How does a small protein grip a site that mixes an exposed strand edge, greasy side chains and scattered charges? The edge offers backbone hydrogen bonds, the nonpolar groups need covering, and buried charges need partners. Our target is a transglutaminase-like domain-containing protein from Katanobacteria.

Target sequence: MEEFLKAGKQTEITPKITEIANSIEPTDFEFIIKALRWVNKNIKYPAPEGVEKNDIFRTRTADQIINDGFATGCTDFALVFIALARAKGIPTKYVEVIAKDYFADDPDKVRGHVFAECFINDEWWGVDPMNGNLKFNAKYPNYVVYARGVDSWDLGIYDMKSIREKFSQFAVEYNNKKASQTV

Starting 73-residue minibinder: MEAEFRRAVEEQIEKFRRKYGDKLPFQFVLSKDLEIYIVILRDPTDKELKIVRKTADELQKILREFRRKAERQ

Modelled complex:
Amino acid sequence: MEEFLKAGKQTEITPKITEIANSIEPTDFEFIIKALRWVNKNIKYPAPEGVEKNDIFRTRTADQIINDGFATGCTDFALVFIALARAKGIPTKYVEVIAKDYFADDPDKVRGHVFAECFINDEWWGVDPMNGNLKFNAKYPNYVVYARGVDSWDLGIYDMKSIREKFSQFAVEYNNKKASQTV
Amino acid sequence: MEAEFRRAVEEQIEKFRRKYGDKLPFQFVLSKDLEIYIVILRDPTDKELKIVRKTADELQKILREFRRKAERQ
């Protein structure tokens, strides 16, 4: 529990993040919904014309994303939401998942998503900050969970190169484990 | 058991839809893979949040019961 209240370097809780979180009154179920709305209203998507998306992929902190005012993808929404939720005292996981069809396709193409998971009233709720929805059973049937952690940098993913390396290695290990289980 | 769970969830979602229609900024979804989720369509008022909380609590009870039954098998 305490591990998921602590900020990572990418999810550092700055005074601005604390101010935003405190402007959202409830600290329970209602906070999740209001914070999702705040993120979707205040973080523009898609990114502005001329932004080199691959150059900034996974390189910004939650504070930097808020100050820039735009997201390049699912991770950017999740990082902002997670920082806000942790600032409000809600244990919140960063959940990196890989699309199941990725294992059948070209492993050089990144196919994933990022969810958050919030601990409210003895239950983990899945949260999709990019799409603005809240999941009761924190299940991702079209994905394999790569890892749950503090943020992307905590998982060793800093850019497009590192995610390709990490996902490719995971896919090999996953497929090998799956093959040995069918023997 | 899955059919029973699906029916219980669908009944709660339909009950919410019949009572509130599109007046509230919430859409409950039950997927083919038994995911239950809420899509938030616009900023809700505090009153609207209290309303959706009630249905969310009912769905959570159904989900807990389903998990308990699955553990017995």
């Amino acid at each position: 529990m305490e591990e998921f209240l602590k900020a990572g370097k990418q999810t550092e809780i700055t005074p601005k993040i604390t101010e935003i979180a405190n402007s959202i009154e409830p600290t329970d179920f209602e906070f999740i919904i209001k914070a999702l709305r705040w993120v979707n209203k205040n973080i523009k998507y898609p990114a502005p014309e001329g932004v080199e998306k691959n150059d900034i992929f996974r390189t910004r902190t939650a504070d930097q994303i808020i100050n820039d005012g735009f997201a390049t993808g699912c991770t950017d929404f999740a990082l902002v939401f997670i920082a806000l939720a942790r600032a409000k005292g809600i244990p919140t996981k960063y959940v990196e998942v890989i699309a199941k069809d990725y294992f059948a396709d070209d492993p050089d193409k990144v196919r994933g998503h990022v969810f958050a998971e919030c601990f409210i009233n003895d239950e983990w709720w899945g949260v999709d900050p990019m799409n603005g929805n809240l999941k009761f059973n924190a299940k991702y049937p079209n994905y394999v969970v790569y890892a749950r952690g503090v943020d992307s940098w905590d998982l060793g993913i800093y850019d497009m190169k590192s995610i390709r390396e990490k996902f490719s290695q995971f896919a090999v290990e996953y497929n090998n484990k799956k093959a040995s289980q069918t023997v | 058991m899955e059919a029973e769970f699906r029916r219980a969830v669908e009944e709660q979602i339909e009950k919410f839809r019949r009572k509130y229609g599109d007046k509230l900024p919430f859409q409950f979804v039950l997927s083919k893979d038994l995911e239950i989720y809420i899509v938030i369509l616009r900023d809700p008022t505090d009153k609207e949040l209290k309303i959706v909380r009630k249905t969310a609590d009912e769905l959570q009870k159904i989900l807990r019961e389903f998990r308990r039954k699955a553990e017995r098998q």

The binder pairs its second strand with the target's edge and lays its second helix alongside. All complexes here are modelled, so every outcome is a prediction, not a measurement. Each candidate is built on the incumbent, the best design so far. Residues belong to the binder unless marked as the target's.

## Candidate 1

Problem: E35 and R67 form salt bridges with target K135 and E123, respectively; V52 touches target F29. Is E35L/V52F/R67H worth making?

Solution: Probably not; binding is predicted to fall sharply. L35 and F52 find packing partners, but H67 finds none. Losing both salt bridges may contribute.

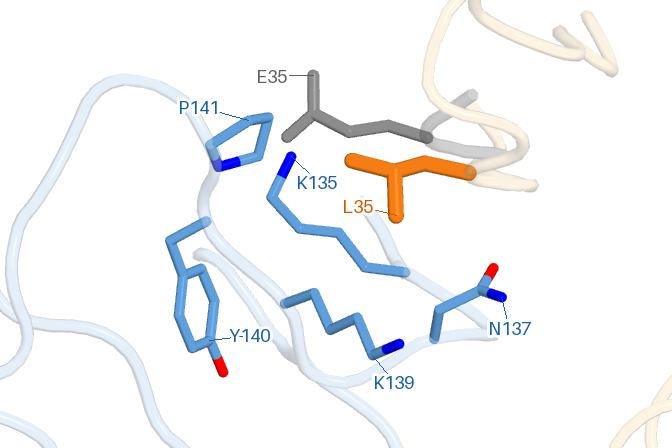
E35L near target K135, K139 and P141, with the old side chain gray, the new orange and the target's residues blue. Only one of the repeated predictions is pictured each time, with dashes for its possible hydrogen bonds; the text follows the consensus of the predictions, so the two can differ.

## Candidate 2

Problem: Besides E35's salt bridge, L49 rests on target E30, I33 and K34, and L63 on target F136. Does E35I/L49K/L63V sacrifice binding strength?

Solution: Yes, a large loss is predicted. K49 brings positive charge beside target K34, whose salt bridge with D46 disappears. Repulsion is a plausible cause.

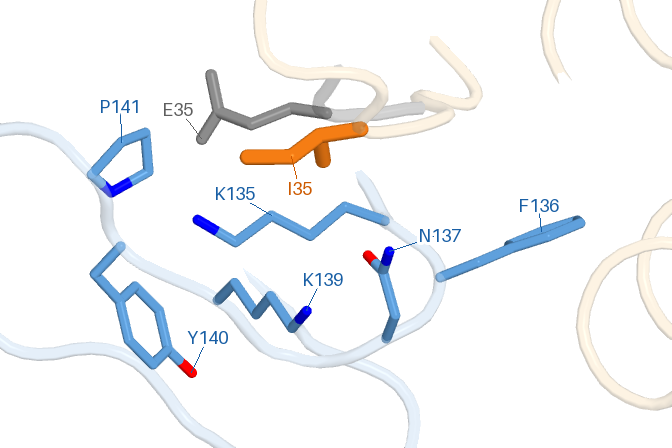
E35I near target K135, K139 and P141.

## Candidate 3

Problem: L34 hydrogen-bonds through backbone to target N137, while R42 grazes target R37, P44 touches target I33 and L63 meets target F136. Might L34Q/R42E/P44W/L63H make a weaker binder?

Solution: Yes, much weaker in the model. E42 and W44 add contacts, but Q34 disengages and H63 moves to target N137, perhaps outweighing those additions.

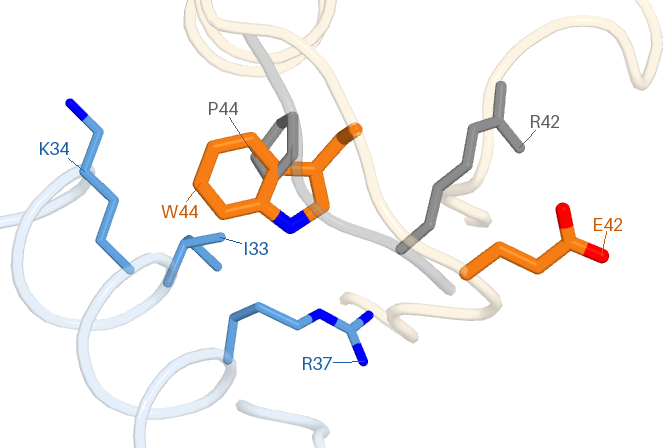
P44W and R42E beside target I33, K34 and R37.

## Candidate 4

Problem: E35 pairs with target K135, L59 covers target F136, and Q60 touches target E123. Is E35N/L59D/Q60E positive, negative or null for affinity?

Solution: Strongly negative, by prediction. D59 sets a carboxylate against the target's F136 ring, probably a poor exchange for water, and E60 only brushes the surface.

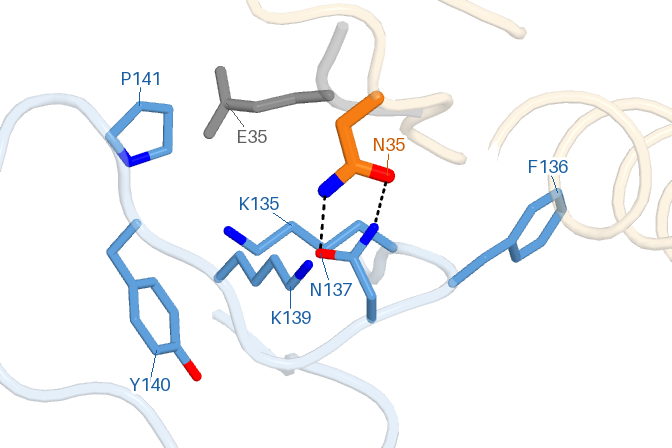
E35N near target K135 and N137.

## Candidate 5

Problem: I40 packs against target I33 and R37, R53 pairs with target E30, and L63 covers target F136. Does I40H/R53M/L63Y enhance binding?

Solution: No, predicted binding drops steeply. H40 loses the backbone hydrogen bond to target G132, M53 cannot form a salt bridge, and Y63 shifts to target N137. Polar histidine may suit this pocket poorly.

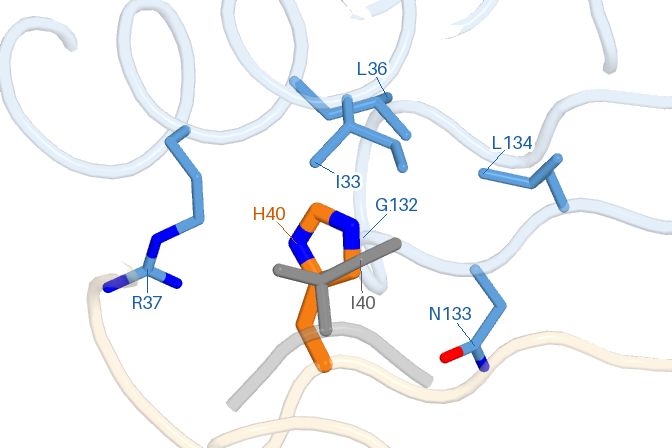
I40H among target I33, R37 and G132.

## Candidate 6

Problem: L49 lies on the target helix carrying I33, L59 on target F136, and Q60 on target E123. Is L49Y/L59F/Q60R worth trying?

Solution: Probably not; a large fall in binding is expected. Both new rings keep the old partners, and R60 moves to target W125. These contacts do not explain the loss.

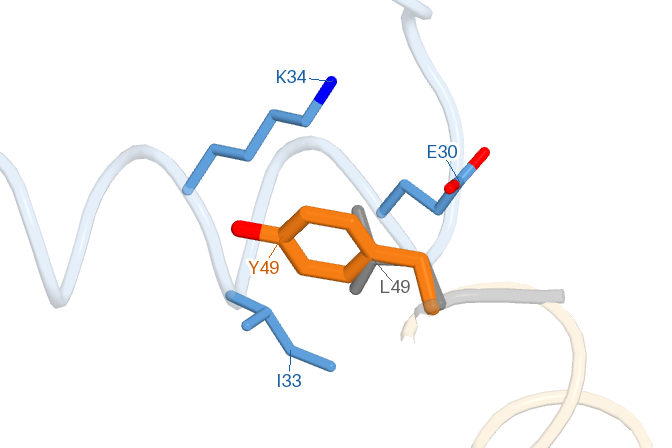
L49Y against target E30, I33 and K34.

## Candidate 7

Problem: R42 skims target R37, A56 nestles against target F29 and F136, and R64 pairs with target E123. Does R42P/A56K/R64H cost binding strength?

Solution: Yes, heavily, according to the prediction. No reliable bound arrangement emerges, so contacts cannot be read. Lysine may be too long and charged for alanine's aromatic niche.

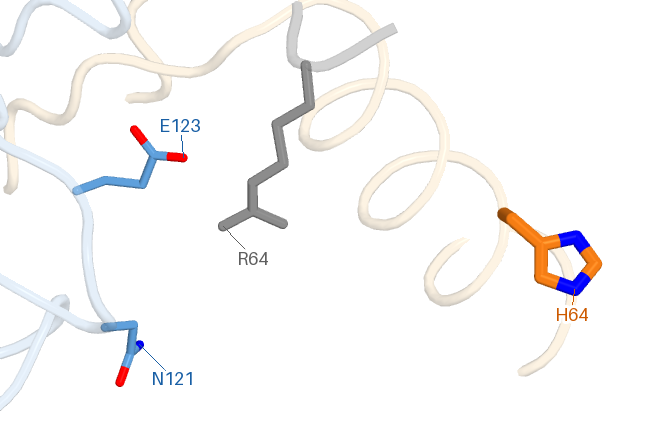
R64H near target N121 and E123, superimposed on the incumbent's pose.

## Candidate 8

Problem: I40 and L49 both cover target I33, and R53 pairs with target E30. Would I40H/L49Q/R53E weaken the binder?

Solution: Yes, the model makes it far weaker and cannot place it with confidence. Plausibly, two nonpolar contacts suffer while attraction to target E30 becomes repulsion.

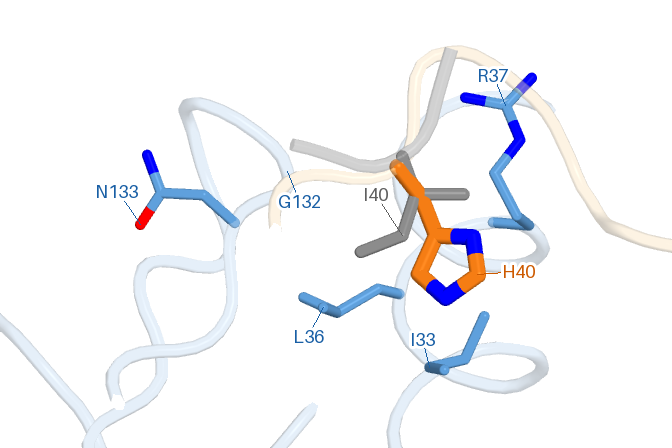
I40H near target I33, R37 and G132, superimposed on the incumbent's pose.

## Candidate 9

Problem: Y37 touches target N133 and K135, V39 grazes target G132 and N133, and L63 covers target F136. How does Y37E/V39I/L63Y rate for affinity?

Solution: Null, most likely, by prediction. E37 hydrogen-bonds to target N133, and this time Y63 stays on target F136. Gains may offset lost contacts, including I40's backbone bond.

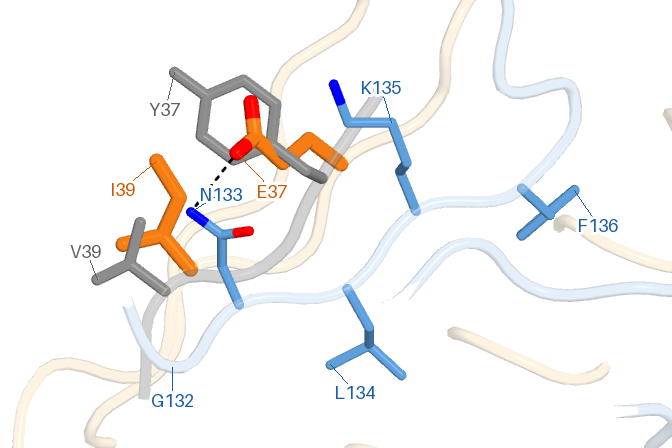
Y37E and V39I beside target G132, N133 and K135.

## Candidate 10

Problem: E35 and R53 form salt bridges with target K135 and E30; R42 grazes target R37. Does E35Q/R42A/R53W improve binding?

Solution: No, predicted binding is essentially unaltered. Q35 hydrogen-bonds to target N137, and W53 packs against target F29 and N121. Both salt bridges therefore appear replaceable. The starting design remains the incumbent.

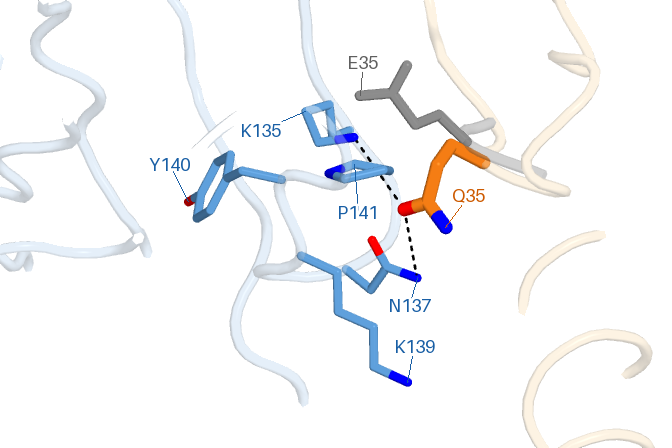
E35Q near target K135, N137 and P141.

## Candidate 11

Problem: L34 bonds to target N137, Y37 touches target N133 and K135, V52 meets target F29, and Q60 meets target E123. Is L34M/Y37I/V52L/Q60A worthwhile?

Solution: Probably, yes; a gain in binding is predicted. L52 spans target F29 and I33, and A60 settles on target F136. E35 trades its salt bridge for a hydrogen bond to the backbone of target K139. Better nonpolar fit may be responsible, though no mutation is isolated. All four carry forward in the new incumbent.

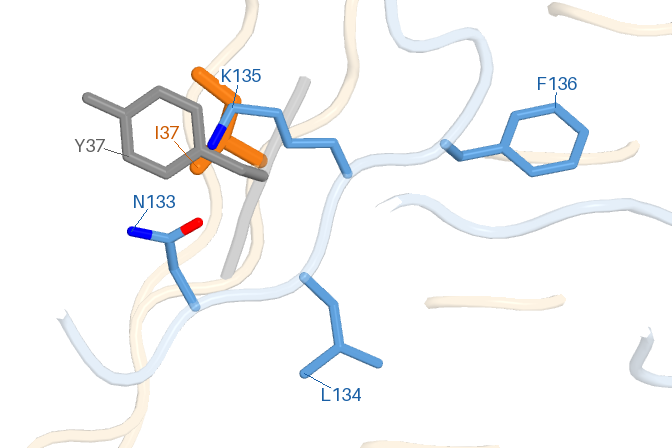
Y37I beside target N133 and K135.

## Candidate 12

Problem: I36 packs against target F136 and shares backbone bonding with it, R42 grazes target R37, and D57 has no steady partner. Does I36L/R42G/D57F sacrifice binding strength?

Solution: No, predicted strength improves. L36 keeps both interactions, G42 makes a backbone hydrogen bond with target R37, and F57 reaches target F29, N121 and W125. Covering that aromatic patch plausibly helps. The incumbent now includes these three mutations.

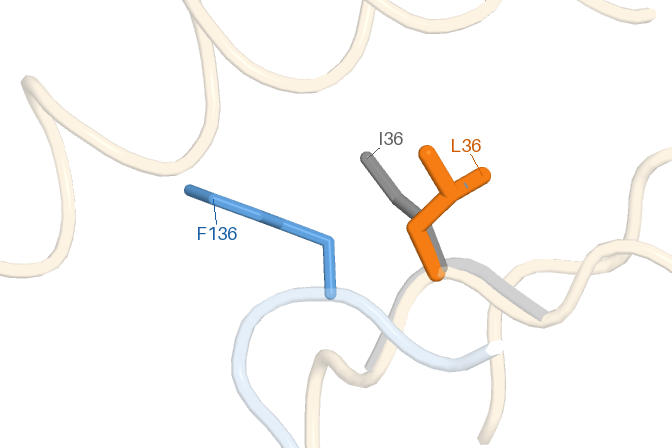
I36L against target F136.

## Candidate 13

Problem: A3 makes no lasting target contact, G42 bonds to target R37, and R64 pairs with target E123. Might A3E/G42R/R64K give a weaker binder?

Solution: Not weaker, just about equivalent in the model. K64 preserves the salt bridge. R42 gives up the backbone bond, suggesting that glycine was not the main source of the previous gain. The incumbent stays.

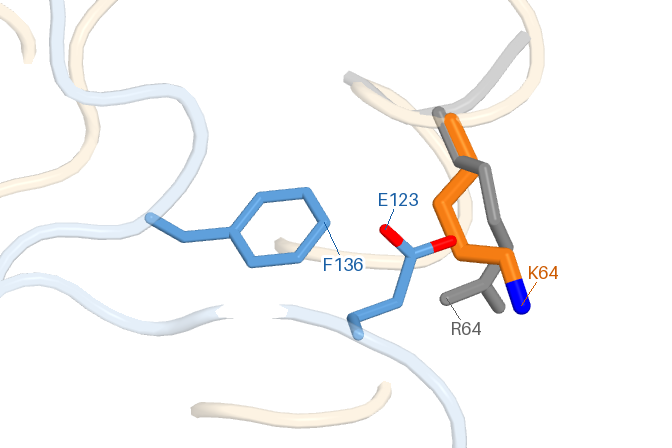
R64K beside target E123 and F136.

## Candidate 14

Problem: R53 and R67 pair with target E30 and E123, while F57 and A60 both touch target W125. Is R53E/F57P/A60K/R67W positive, negative or null for affinity?

Solution: Negative, the model suggests. K60 and W67 add hydrogen bonds, but E53 faces the like charge of target E30, and P57 abandons the aromatic patch. Proline may also strain the helix.

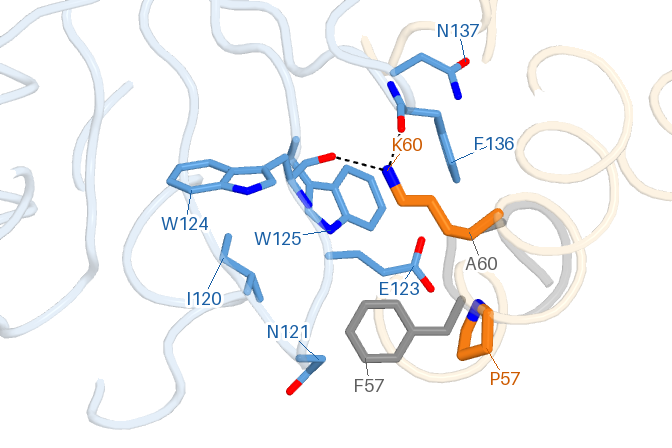
A60K and F57P near target E123, W125 and F136.

## Candidate 15

Problem: D33 touches target K139 and P141, E35 bonds to that loop's backbone, and L52 spans target F29 and I33. Does D33S/E35Q/L52F enhance binding?

Solution: No, it reduces predicted binding. S33 nearly loses touch, Q35 rearranges the hydrogen bonds, and F52 gains no partners. A looser hold on the loop may contribute, although Q35 was tolerated earlier.

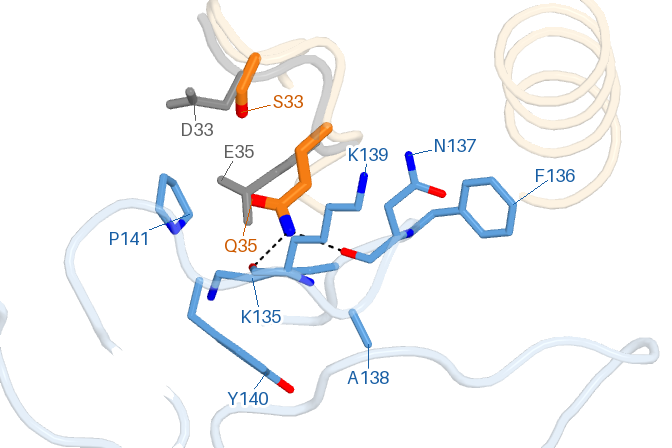
E35Q and D33S near target N137, K139 and P141.

## Candidate 16

Problem: M34 bonds to target N137, L36 covers target F136, and L49 lies on target E30, I33 and K34. Is M34N/L36G/L49F worth making?

Solution: Probably not; binding is predicted to fall. G36 keeps its backbone bond but has no side chain to pack, and glycine may loosen the strand. F49 retains leucine's partners, while D46 loses its salt bridge.

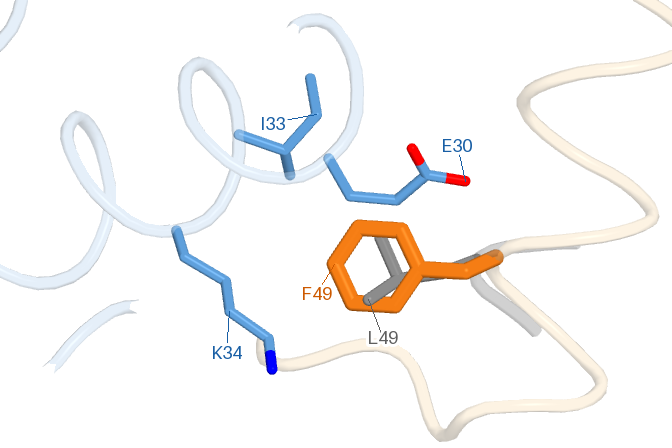
L49F against target E30, I33 and K34.

## Candidate 17

Problem: D33 and M34 hold the target's N137–P141 loop, while L52 and F57 share target F29. Does D33K/M34F/L52F/F57L give up binding strength?

Solution: Yes, a great deal in the prediction. L57 no longer reaches target W125, and E35 loses its backbone bonds to the loop. Either could matter.

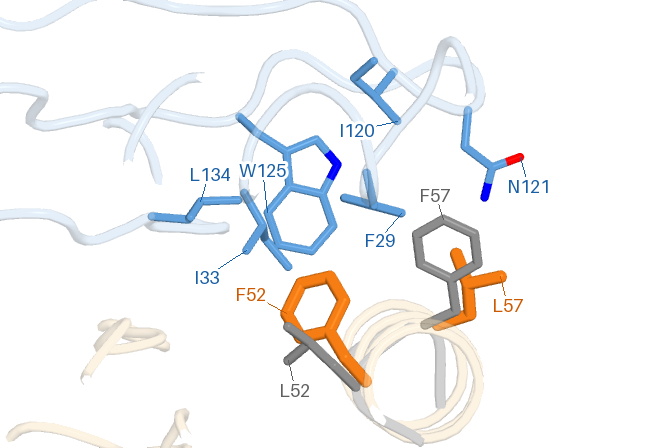
F57L and L52F near target F29, I33 and W125.

## Candidate 18

Problem: L36 covers target F136, D43 pairs with target R37 and K41, and R53 with target E30. Would L36A/D43Q/R53L make this a weaker binder?

Solution: Yes, far weaker by prediction. A36 still touches target F136, but Q43 and L53 cannot form salt bridges. Since R53 has appeared replaceable, the lost charge at 43 and smaller side chain at 36 are reasonable suspects.

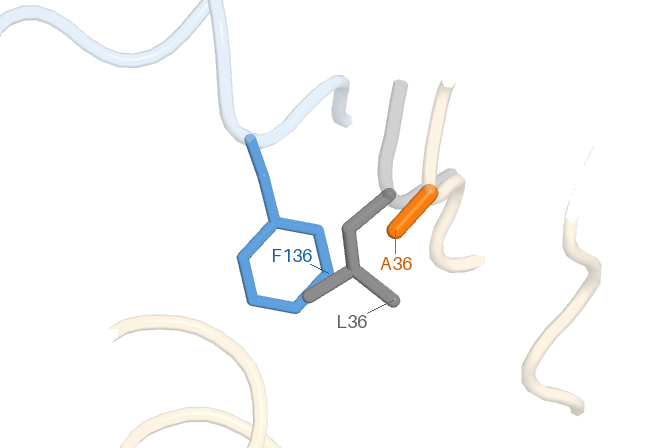
L36A against target F136.

## What the target wants

Candidate 12 is the best overall, carrying L34M/I36L/Y37I/R42G/V52L/D57F/Q60A, with a confidently modelled interface and better predicted binding than the start.

Final sequence: MEAEFRRAVEEQIEKFRRKYGDKLPFQFVLSKDMELIIVILGDPTDKELKILRKTAFELAKILREFRRKAERQ

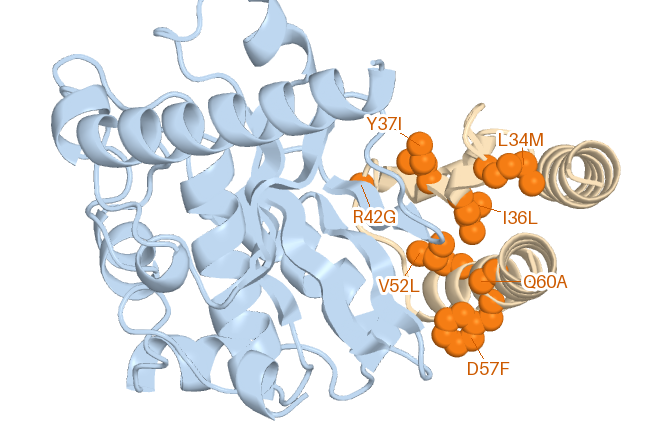
The final complex, with the target pale blue, the binder pale orange and mutated side chains as orange spheres.

The predictions favor a strand whose positions 36, 38 and 40 pair with the backbone of target F136, L134 and G132, with sizeable aliphatic side chains at 36 and 40. On the helix, they favor leucine at 49 and 52 over target I33, alanine at 56 and 60, and phenylalanine at 57 against target F29 and W125.

Around this core, the favored design has D43 facing target R37 and K41, D46 facing target K34, and positive side chains at 64 and 67 facing target E123. E35 holds the backbone of the target's K139 loop. Position 42 appears tolerant.

The predictions disfavor candidates with aromatic rings at 49 or 52, histidine at 40, charges at 56, 59 or 60, a shrunken side chain at 36, or like charges beside target E30 or K34. Because mutations always come in groups, each of these preferences remains an inference.